Student: The target is the signal recognition particle 9 kDa protein: MVKFRDWDEFSIKGWELATNNPESTRWLLKWNSHRGEFKVKVTSAKQTYTYSLSNFEAEFNKVKQFSLTMTRLLSHSEESKKTKKKQRSRQ

The starting antibody Fv is: VH: QVQLVQSGAEVKKPGSSVKVSCKASGYISNKVIFNWVRQAPGQGLEWMGEIYWKNLNPYYNEKFKAKATITADKSTSTAYMELSSLRSEDTAVYYCARTSDDDGDIIAYWGQGTTVTVSS VL: DIQMTQSPSSLSASVGDRVTITCRASQDIFDELNWYQQKPGKAPKLLIYYANHLQSGVPSRFSGSGSGTDFTFTISSLQPEDIATYFCQQQLTELLTFGGGTKVEIK

Co-folded model of the target and the binder:
């Protein structure tokens, strides 16, 4: 598991996993509402990348664009982008 | 080294309350979560709730929301759980557990447990 | 609520045997699964986190695998000190849930 402190490094590595392994790559947004913490996780057969957001409102647009790009990269594999639902009404 | 030391065993009558303490050794980062888990005799583990060290906000399993009150005192590095209106089915071992310093989602360290016996 | 179904509920094996325990989640939990060992009369101890990562200080005979809904915990060569109950636990949602446990004994 690799934890990134820089969003651009994380997103490039995440897209690389999805591009090279579209059928085995999955991702999720994990939100913990009572802690105010968000994680984005991209995982494949043996590699997992994570990034922790400290301010979701400030980082929302980049997470949204990441979600759209991942959807395109993974569309034929039926791998779902699983949004963490535990702290939000639908998530 | 991380150590969690819990208060001693309690024998209580129905209708009373008990407050279990959990003292942590060493540095506690703001990312740490303290959890409370019960194990009734001969049973599995049941998560009761947590407290986030950064802001001391508790969060409860709905099953235990009316039974348990989770608090902490940063000055003494101690987490607490109070159980109210005790009944015989509250007889269990109650564990405190905290997450790792590296990941607040991973419960990594456990206290020795506190046996609470509620006798009629 | 995410239910964790663990099997078998108990097993007996000889020293040196390979032991395999399974855990199934009622929904996809990605890799958000940990394994704990609870020796008789003791608190649980973390062995494996995120499905397949060995906790520091844990012997290499312990391993985990799986993702999604089906997970496996393995002791490659059972030792006498491995007598314990083993639990899986999911952390995908805010409501943490444990499997029912697998009691491992030496025959």
């Amino acid at each position: 598991m690799v934890k990134f402190r820089d969003w651009d490094e994380f997103s490039i590595k995440g897209w690389e996993l999805a591009t090279n392994n579209p059928e085995s790559t999955r991702w999720l947004l994990k939100w913990n509402s009572h802690r105010g913490e968000f994680k984005v996780k991209v995982t494949s057969a043996k590699q997992t990348y994570t990034y922790s957001l400290s301010n979701f409102e400030a980082e929302f647009n980049k997470v949204k664009q990441f979600s759209l790009t991942m959807t395109r990269l993974l569309s034929h594999s039926e791998e779902s982008k699983k949004t963490k639902k535990k702290q939000r009404s639908r998530q | 080294q991380v150590q969690l030391v819990q208060s001693g065993a309690e024998v209580k009558k129905p209708g009373s309350s008990v407050k279990v303490s959990c003292k942590a050794s060493g540095y506690i980062s703001n990312k740490v979560i303290f959890n409370w888990v019960r194990q009734a005799p001969g049973q599995g583990l049941e998560w009761m709730g947590e407290i986030y060290w950064k802001n001391l906000n508790p969060y409860y399993n709905e099953k235990f929301k009316a039974k348990a009150t989770i608090t902490a005192d940063k000055s003494t590095s101690t987490a607490y759980m109070e159980l109210s209106s005790l009944r015989s089915e509250d007889t269990a071992v109650y564990y405190c557990a905290r997450t790792s310093d590296d990941d607040g989602d991973i419960i990594a360290y456990w206290g020795q447990g506190t046996t609470v016996t509620v006798s009629s | 609520d995410i239910q964790m179904t663990q099997s078998p509920s108990s097993l007996s094996a000889s020293v040196g045997d390979r032991v395999t325990i399974t855990c199934r989640a009622s929904q996809d939990i990605f890799d958000e699964l940990n394994w704990y060992q609870q020796k008789p009369g003791k608190a649980p101890k973390l062995l494996i986190y995120y499905a397949n990562h060995l906790q520091s200080g844990v012997p290499s005979r312990f391993s985990g695998s799986g993702s999604g809904t089906d997970f496996t915990f393995t002791i490659s060569s059972l030792q006498p000190e491995d007598i314990a109950t083993y639990f899986c636990q999911q952390q995908l949602t805010e409501l943490l849930t444990f499997g029912g446990g697998t009691k491992v004994e030496i025959k």

How does it sit?

Tutor: Structures and binding outcomes here are all computed, not measured. Numbering is sequential along each chain; binder residues carry VH or VL, and the rest are the target's. VH surrounds His34 and Arg35, with VH Asp105 forming salt bridges to Lys30, Arg35 and Lys39. VL lies across the strands bearing Arg26, Leu28, Lys30 and Lys41.

Student: The first round puts tryptophan in place of both VH Tyr52, which rests on Arg35 and hydrogen-bonds to Glu37, and VL Thr93, which has no lasting contact. Would this outcompete the start?

Tutor: Yes, the prediction is that it would, so it becomes the parent sequence. VH Trp52 keeps Arg35 but loses the hydrogen bond, while VL Trp93 reaches Leu28 and Lys30. Extra buried surface may help, though neither swap is tested alone.

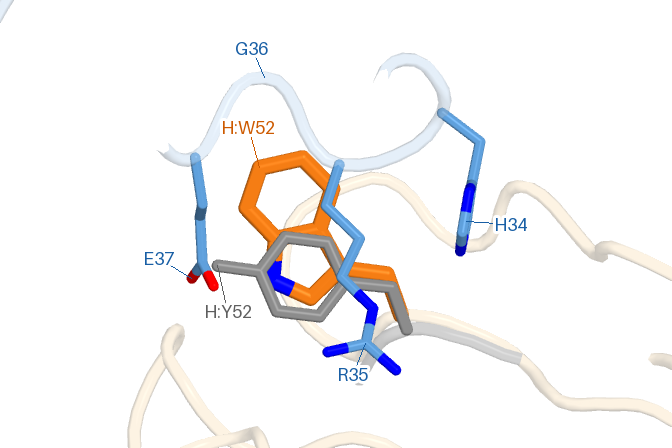
Tryptophan (orange) in place of VH Tyr52 (gray), near target Arg35 and Glu37 (blue). Here and below, any dashes link polar atoms that lie close in one sampled model; the discussion ignores those that don't recur across predictions.

Student: Next is asparagine in place of VH Asp105, which has its salt bridges but sits near the like-charged Glu37. True or false: this would outperform the parent sequence.

Tutor: False, it is predicted to underperform. Asparagine offers only hydrogen bonds to Lys30 and Arg35. The charge pairing apparently outweighs any repulsion from Glu37.

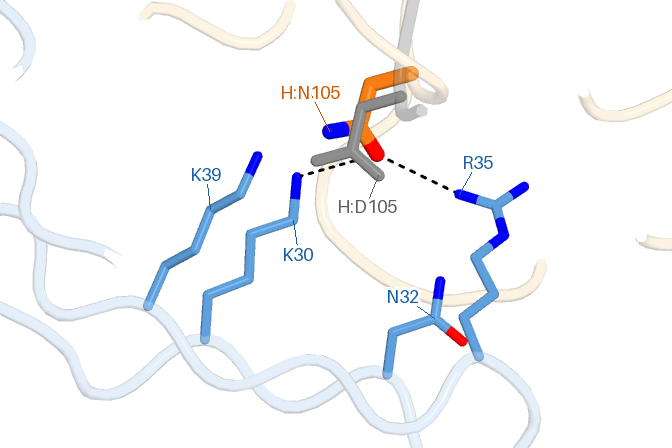
Asparagine in place of VH Asp105, among target Lys30, Arg35 and Lys39.

Student: Assess tyrosine in place of VL Glu32, which pairs with Lys30 and Lys41. Would affinity rise or fall?

Tutor: It is expected to fall. The ring lies against Leu28 and both lysines and hydrogen-bonds to Lys41, but that seemingly cannot repay the lost salt bridges.

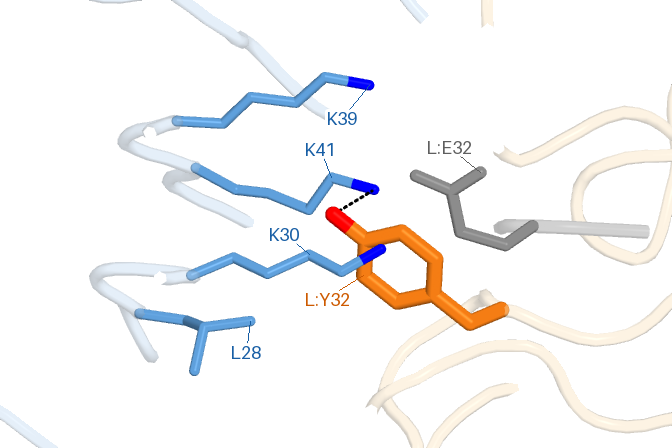
Tyrosine in place of VL Glu32, beside target Leu28, Lys30 and Lys41.

Student: Take alanine in place of VH Ile33, which leans on Arg35, with lysine in place of VH Pro58, which has no stable contact. Harmful or helpful?

Tutor: Helpful, as modelled, and both enter the parent sequence. VH Ala33 only grazes Arg35, and VH Lys58 His34. However, VH Asn55 and VH Asn57 gain hydrogen bonds to the His34 backbone, and VH Trp52 meets Glu37. Removing bulk or the rigid proline may let the loop settle.

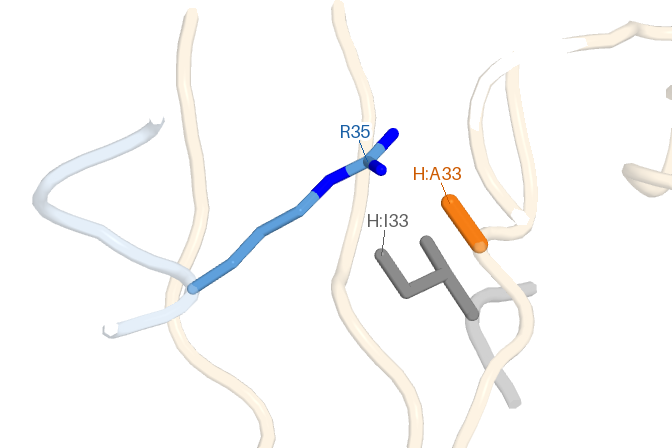
Alanine in place of VH Ile33, beside target Arg35.

Student: Now comes histidine in place of VH Glu50, which hydrogen-bonds to His34 and pairs with Arg35, plus arginine in place of VL Glu94, which touches Asn32 and His34. Would this beat the parent sequence?

Tutor: No, it is predicted to lose heavily. VH His50 still touches His34 but drops both polar links, VL Arg94 merely brushes Ser33, and the asparagines release the His34 backbone. Losing acids near Arg35 is a plausible cause.

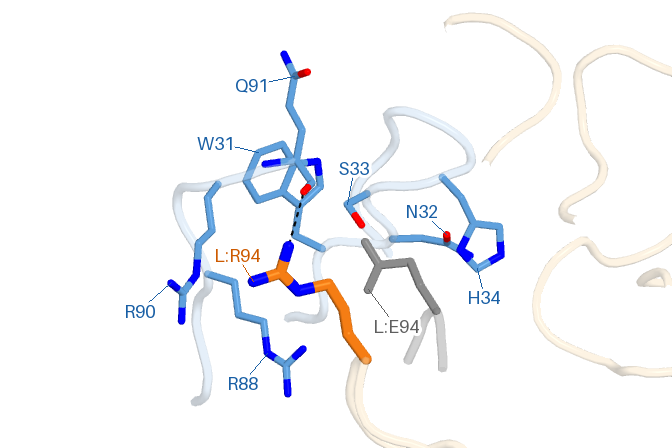
Arginine in place of VL Glu94, near target Asn32, Ser33 and His34.

Student: True or false: glutamine in place of both VH Ala33 and VH Lys58, which skim Arg35 and His34 respectively, would improve binding.

Tutor: False, predicted binding weakens. VH Gln33 presses on Arg35 and bonds to its backbone, while VH Gln58 holds nothing. VH Asn55 loses its bond to His34, and VH Asp102 its bond to Lys3. Renewed bulk at VH position 33 may displace neighbouring contacts.

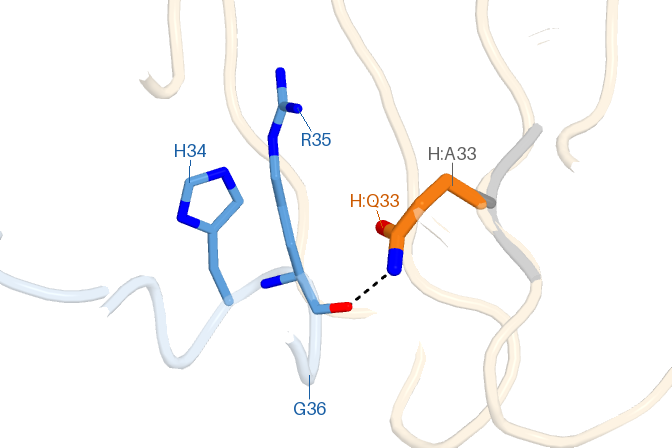
Glutamine in place of VH Ala33 near target His34 and Arg35, with the old binder overlaid on the new pose.

Student: Assess aspartate in place of VH Asn57, with arginine in place of VH Gly104. The asparagine bonds to the His34 backbone, and the glycine makes a backbone hydrogen bond with Arg35.

Tutor: Expect a large loss of affinity. VH Arg104 gains a salt bridge to Glu37, yet neither VH Asp57 nor VH Asn55 bonds to His34. Aspartate lacks asparagine's side-chain donor, and arginine brings positive charge near Arg35; either could hurt.

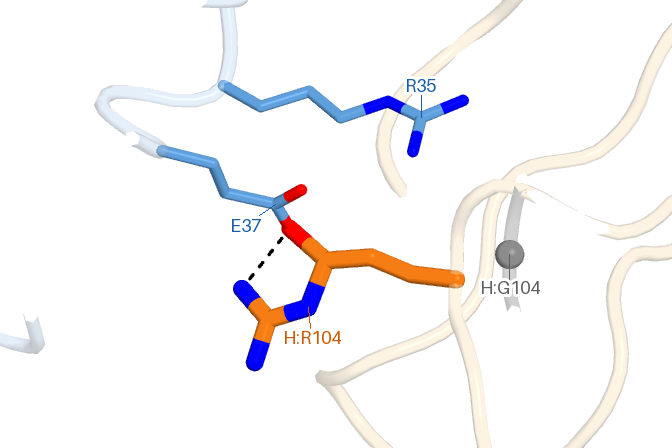
Arginine in place of VH Gly104, beside target Arg35 and Glu37.

Student: What about lysine in place of VH Glu50, the partner of His34 and Arg35, and arginine in place of VL Tyr50, which rests on Met1? Helpful or harmful?

Tutor: Very harmful, by prediction. No reliable binding arrangement emerges, so contacts cannot explain it. Repulsion from this basic surface is a reasonable guess.

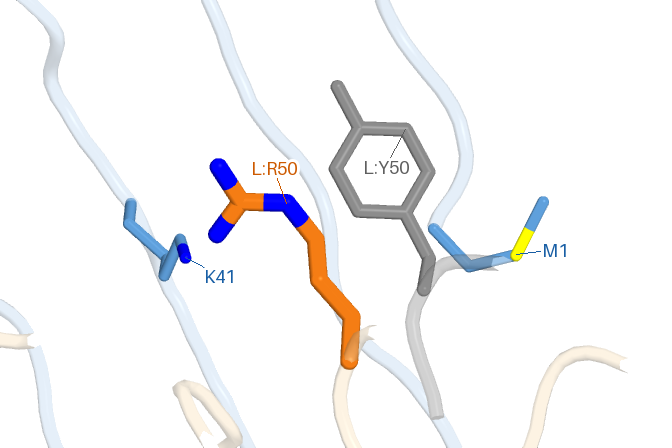
Arginine in place of VL Tyr50, with target Met1 and Lys41.

Student: Would valine in place of VL Phe30, which covers Arg26, Trp27, Leu28 and Thr43, outcompete the parent sequence?

Tutor: Yes, it is expected to, and the swap is carried forward. Valine keeps Arg26 and Leu28, VL Asp31 now bonds to Thr43, and VL Tyr50 to Lys39, although VH loses its bonds to Lys3. The smaller side chain probably lets its neighbours fit better.

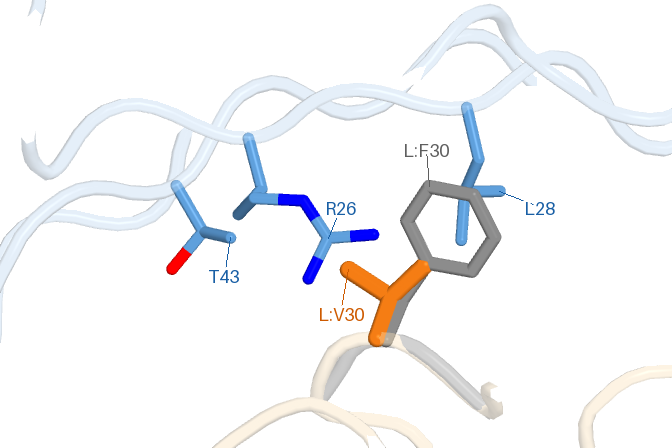
Valine in place of VL Phe30 near target Arg26, Leu28 and Thr43, with the old binder overlaid on the new pose.

Student: Consider glutamate in place of VL Asp28, which pairs with Arg26, and tyrosine in place of VL Trp93, now against Lys30 and Lys86. True or false: this would bind better.

Tutor: False, computed binding is weaker. VL Glu28 keeps the salt bridge, but VL Tyr93 finds no lasting contact, and VL Leu92 loses a backbone bond with Lys30. The smaller ring may fall short of the lysines.

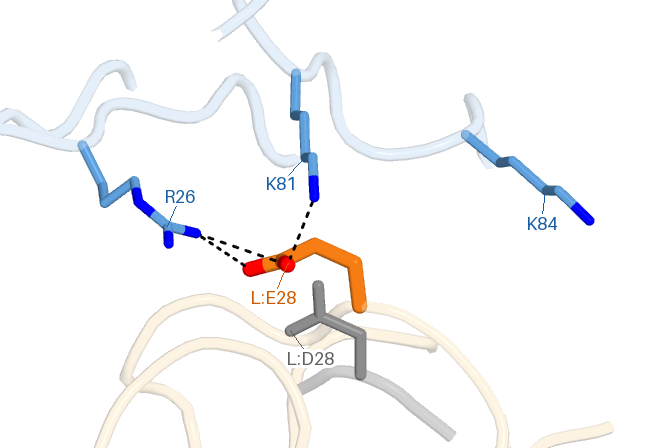
Glutamate in place of VL Asp28, with target Arg26, Lys81 and Lys84.

Student: Assess glutamate in place of VL Val30, on Arg26 and Leu28, with tryptophan in place of VL Tyr50, which touches Met1, Lys41 and Thr48 and bonds to Lys39.

Tutor: Predicted affinity drops. VL Glu30 pairs with Arg26 but gives up valine's packing. VL Trp50 adds Thr50 but loses the Lys39 bond. Either loss might outweigh the gains.

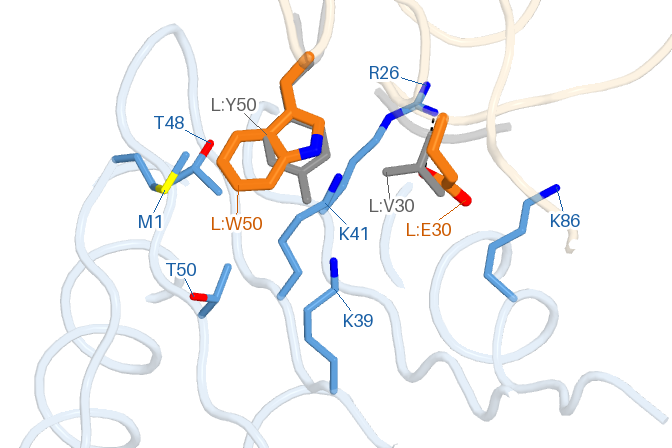
Tryptophan in place of VL Tyr50 and glutamate in place of VL Val30, near target Met1, Arg26, Lys39 and Lys41.

Student: Next is lysine in place of VH Asn57, which holds the His34 backbone, and arginine in place of VL Glu32, which bridges Lys30 and Lys41. Harmful or helpful?

Tutor: Severely harmful in the prediction, with no trustworthy pose to read contacts from. Arginine would presumably repel the lysines that glutamate attracts, though the other swap may contribute.

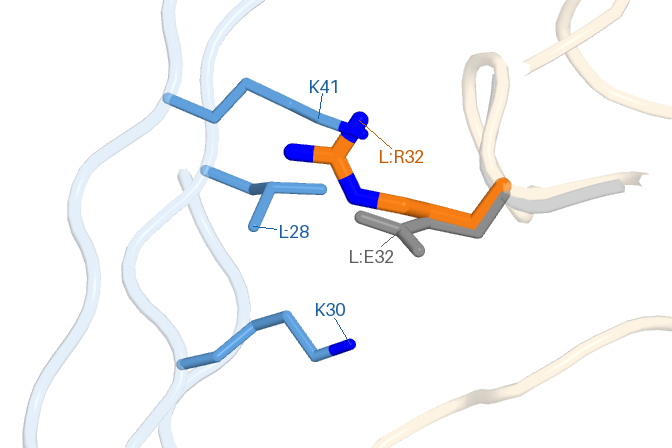
Arginine in place of VL Glu32, overlaid on the earlier design's pose beside target Leu28, Lys30 and Lys41.

Student: Take leucine in place of VH Asn55, also bonded to the His34 backbone, and glutamate in place of VL Tyr50, which contacts Met1, Lys39, Lys41 and Thr48. Would that beat the parent sequence?

Tutor: No, it is expected to lose. VH Leu55 disengages, and VL Glu50 keeps only Lys41, through a salt bridge. Added negative charge apparently cannot replace the lost packing and hydrogen bonds.

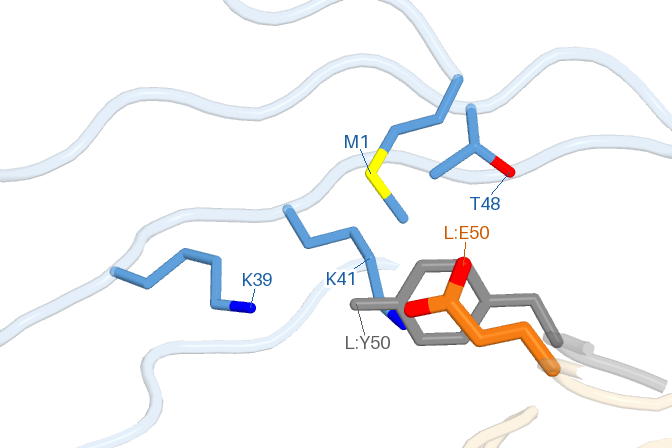
Glutamate in place of VL Tyr50, among target Met1, Lys39, Lys41 and Thr48.

Student: True or false: aspartate in place of VH Asn57, on His34, with proline in place of VL Val30, on Arg26 and Leu28, would outperform the parent sequence.

Tutor: False, it is predicted to fall far behind. VH Asp57 again loses the backbone bond. VL Pro30 keeps valine's partners, but VL Tyr50 lets go of Lys39 and Thr48. The missing donor, a constrained loop, or both could be responsible.

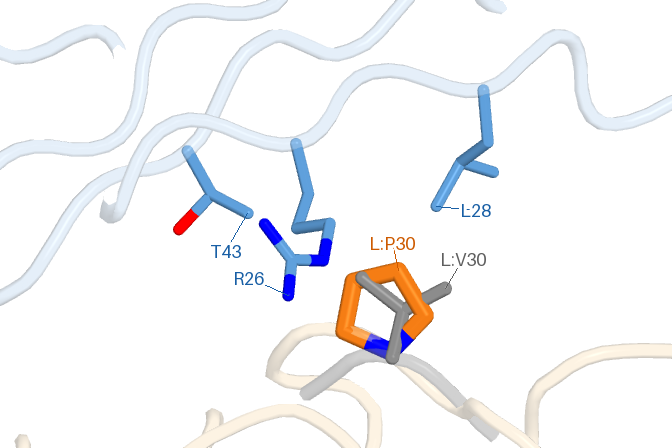
Proline in place of VL Val30, near target Arg26, Leu28 and Thr43.

Student: Assess asparagine in place of both VH Tyr59, which lies against His34, and VH Asp105, which pairs with Lys30, Arg35 and Lys39.

Tutor: Modelled affinity falls sharply. VH Asn59 still touches His34. VH Asn105 touches Lys30 and hydrogen-bonds to Asn32 and Arg35, but the salt bridges vanish, and VL Tyr50 loses much of its hold. Removing this charge alone hurts in an earlier parent sequence, so it probably explains part of the drop.

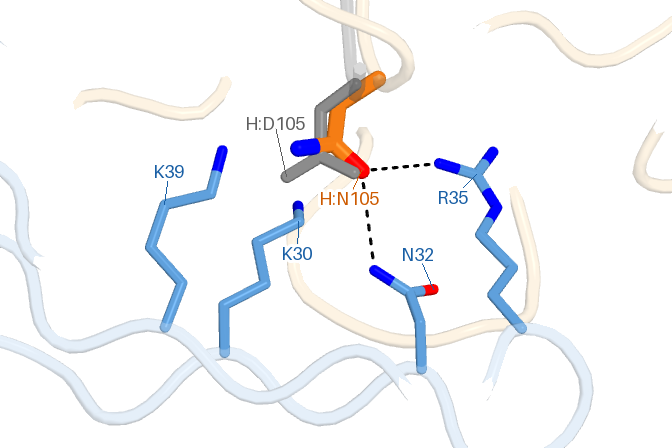
Asparagine in place of VH Asp105, with target Lys30, Asn32, Arg35 and Lys39.

Student: Which design comes out best?

Tutor: The one carrying VH Ala33, VH Trp52, VH Lys58, VL Val30 and VL Trp93. It has a confidently modelled interface and is predicted to bind far better than the start: VH: QVQLVQSGAEVKKPGSSVKVSCKASGYISNKVAFNWVRQAPGQGLEWMGEIWWKNLNKYYNEKFKAKATITADKSTSTAYMELSSLRSEDTAVYYCARTSDDDGDIIAYWGQGTTVTVSS VL: DIQMTQSPSSLSASVGDRVTITCRASQDIVDELNWYQQKPGKAPKLLIYYANHLQSGVPSRFSGSGSGTDFTFTISSLQPEDIATYFCQQQLWELLTFGGGTKVEIK

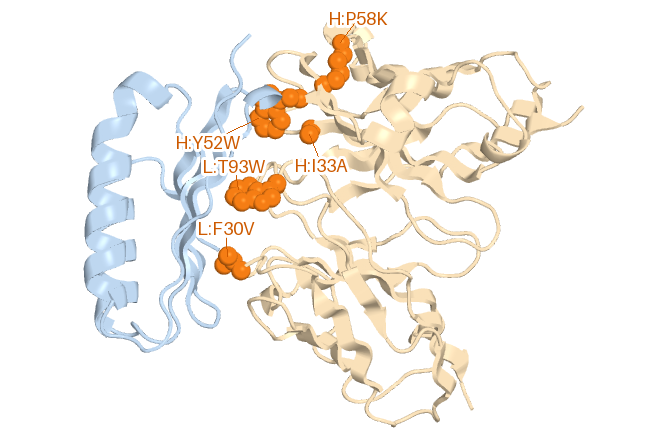
The final complex, with the target pale blue, the binder pale orange and the changed side chains as orange spheres.

Student: So what does this target want from a binder?

Tutor: The predictions favor acids facing its basic residues, most clearly VH Asp105 and VL Glu32 around Lys30, Arg35, Lys39 and Lys41, and probably VH Glu50 beside Arg35. They also favor compact, nonpolar valine over phenylalanine at VL position 30, against Arg26 and Leu28.

Paired swaps suggest, less certainly, keeping the amides of VH Asn55 and VH Asn57 for the His34 backbone, with a small residue at VH position 33. They also point to broad rings: VH Trp52 on Arg35, VL Trp93 on Lys30, and VL Tyr50, which combines packing with a bond to Lys39.

The predictions argue against neutralizing or reversing the central acids, and against trading existing packing and hydrogen bonds for a new salt bridge.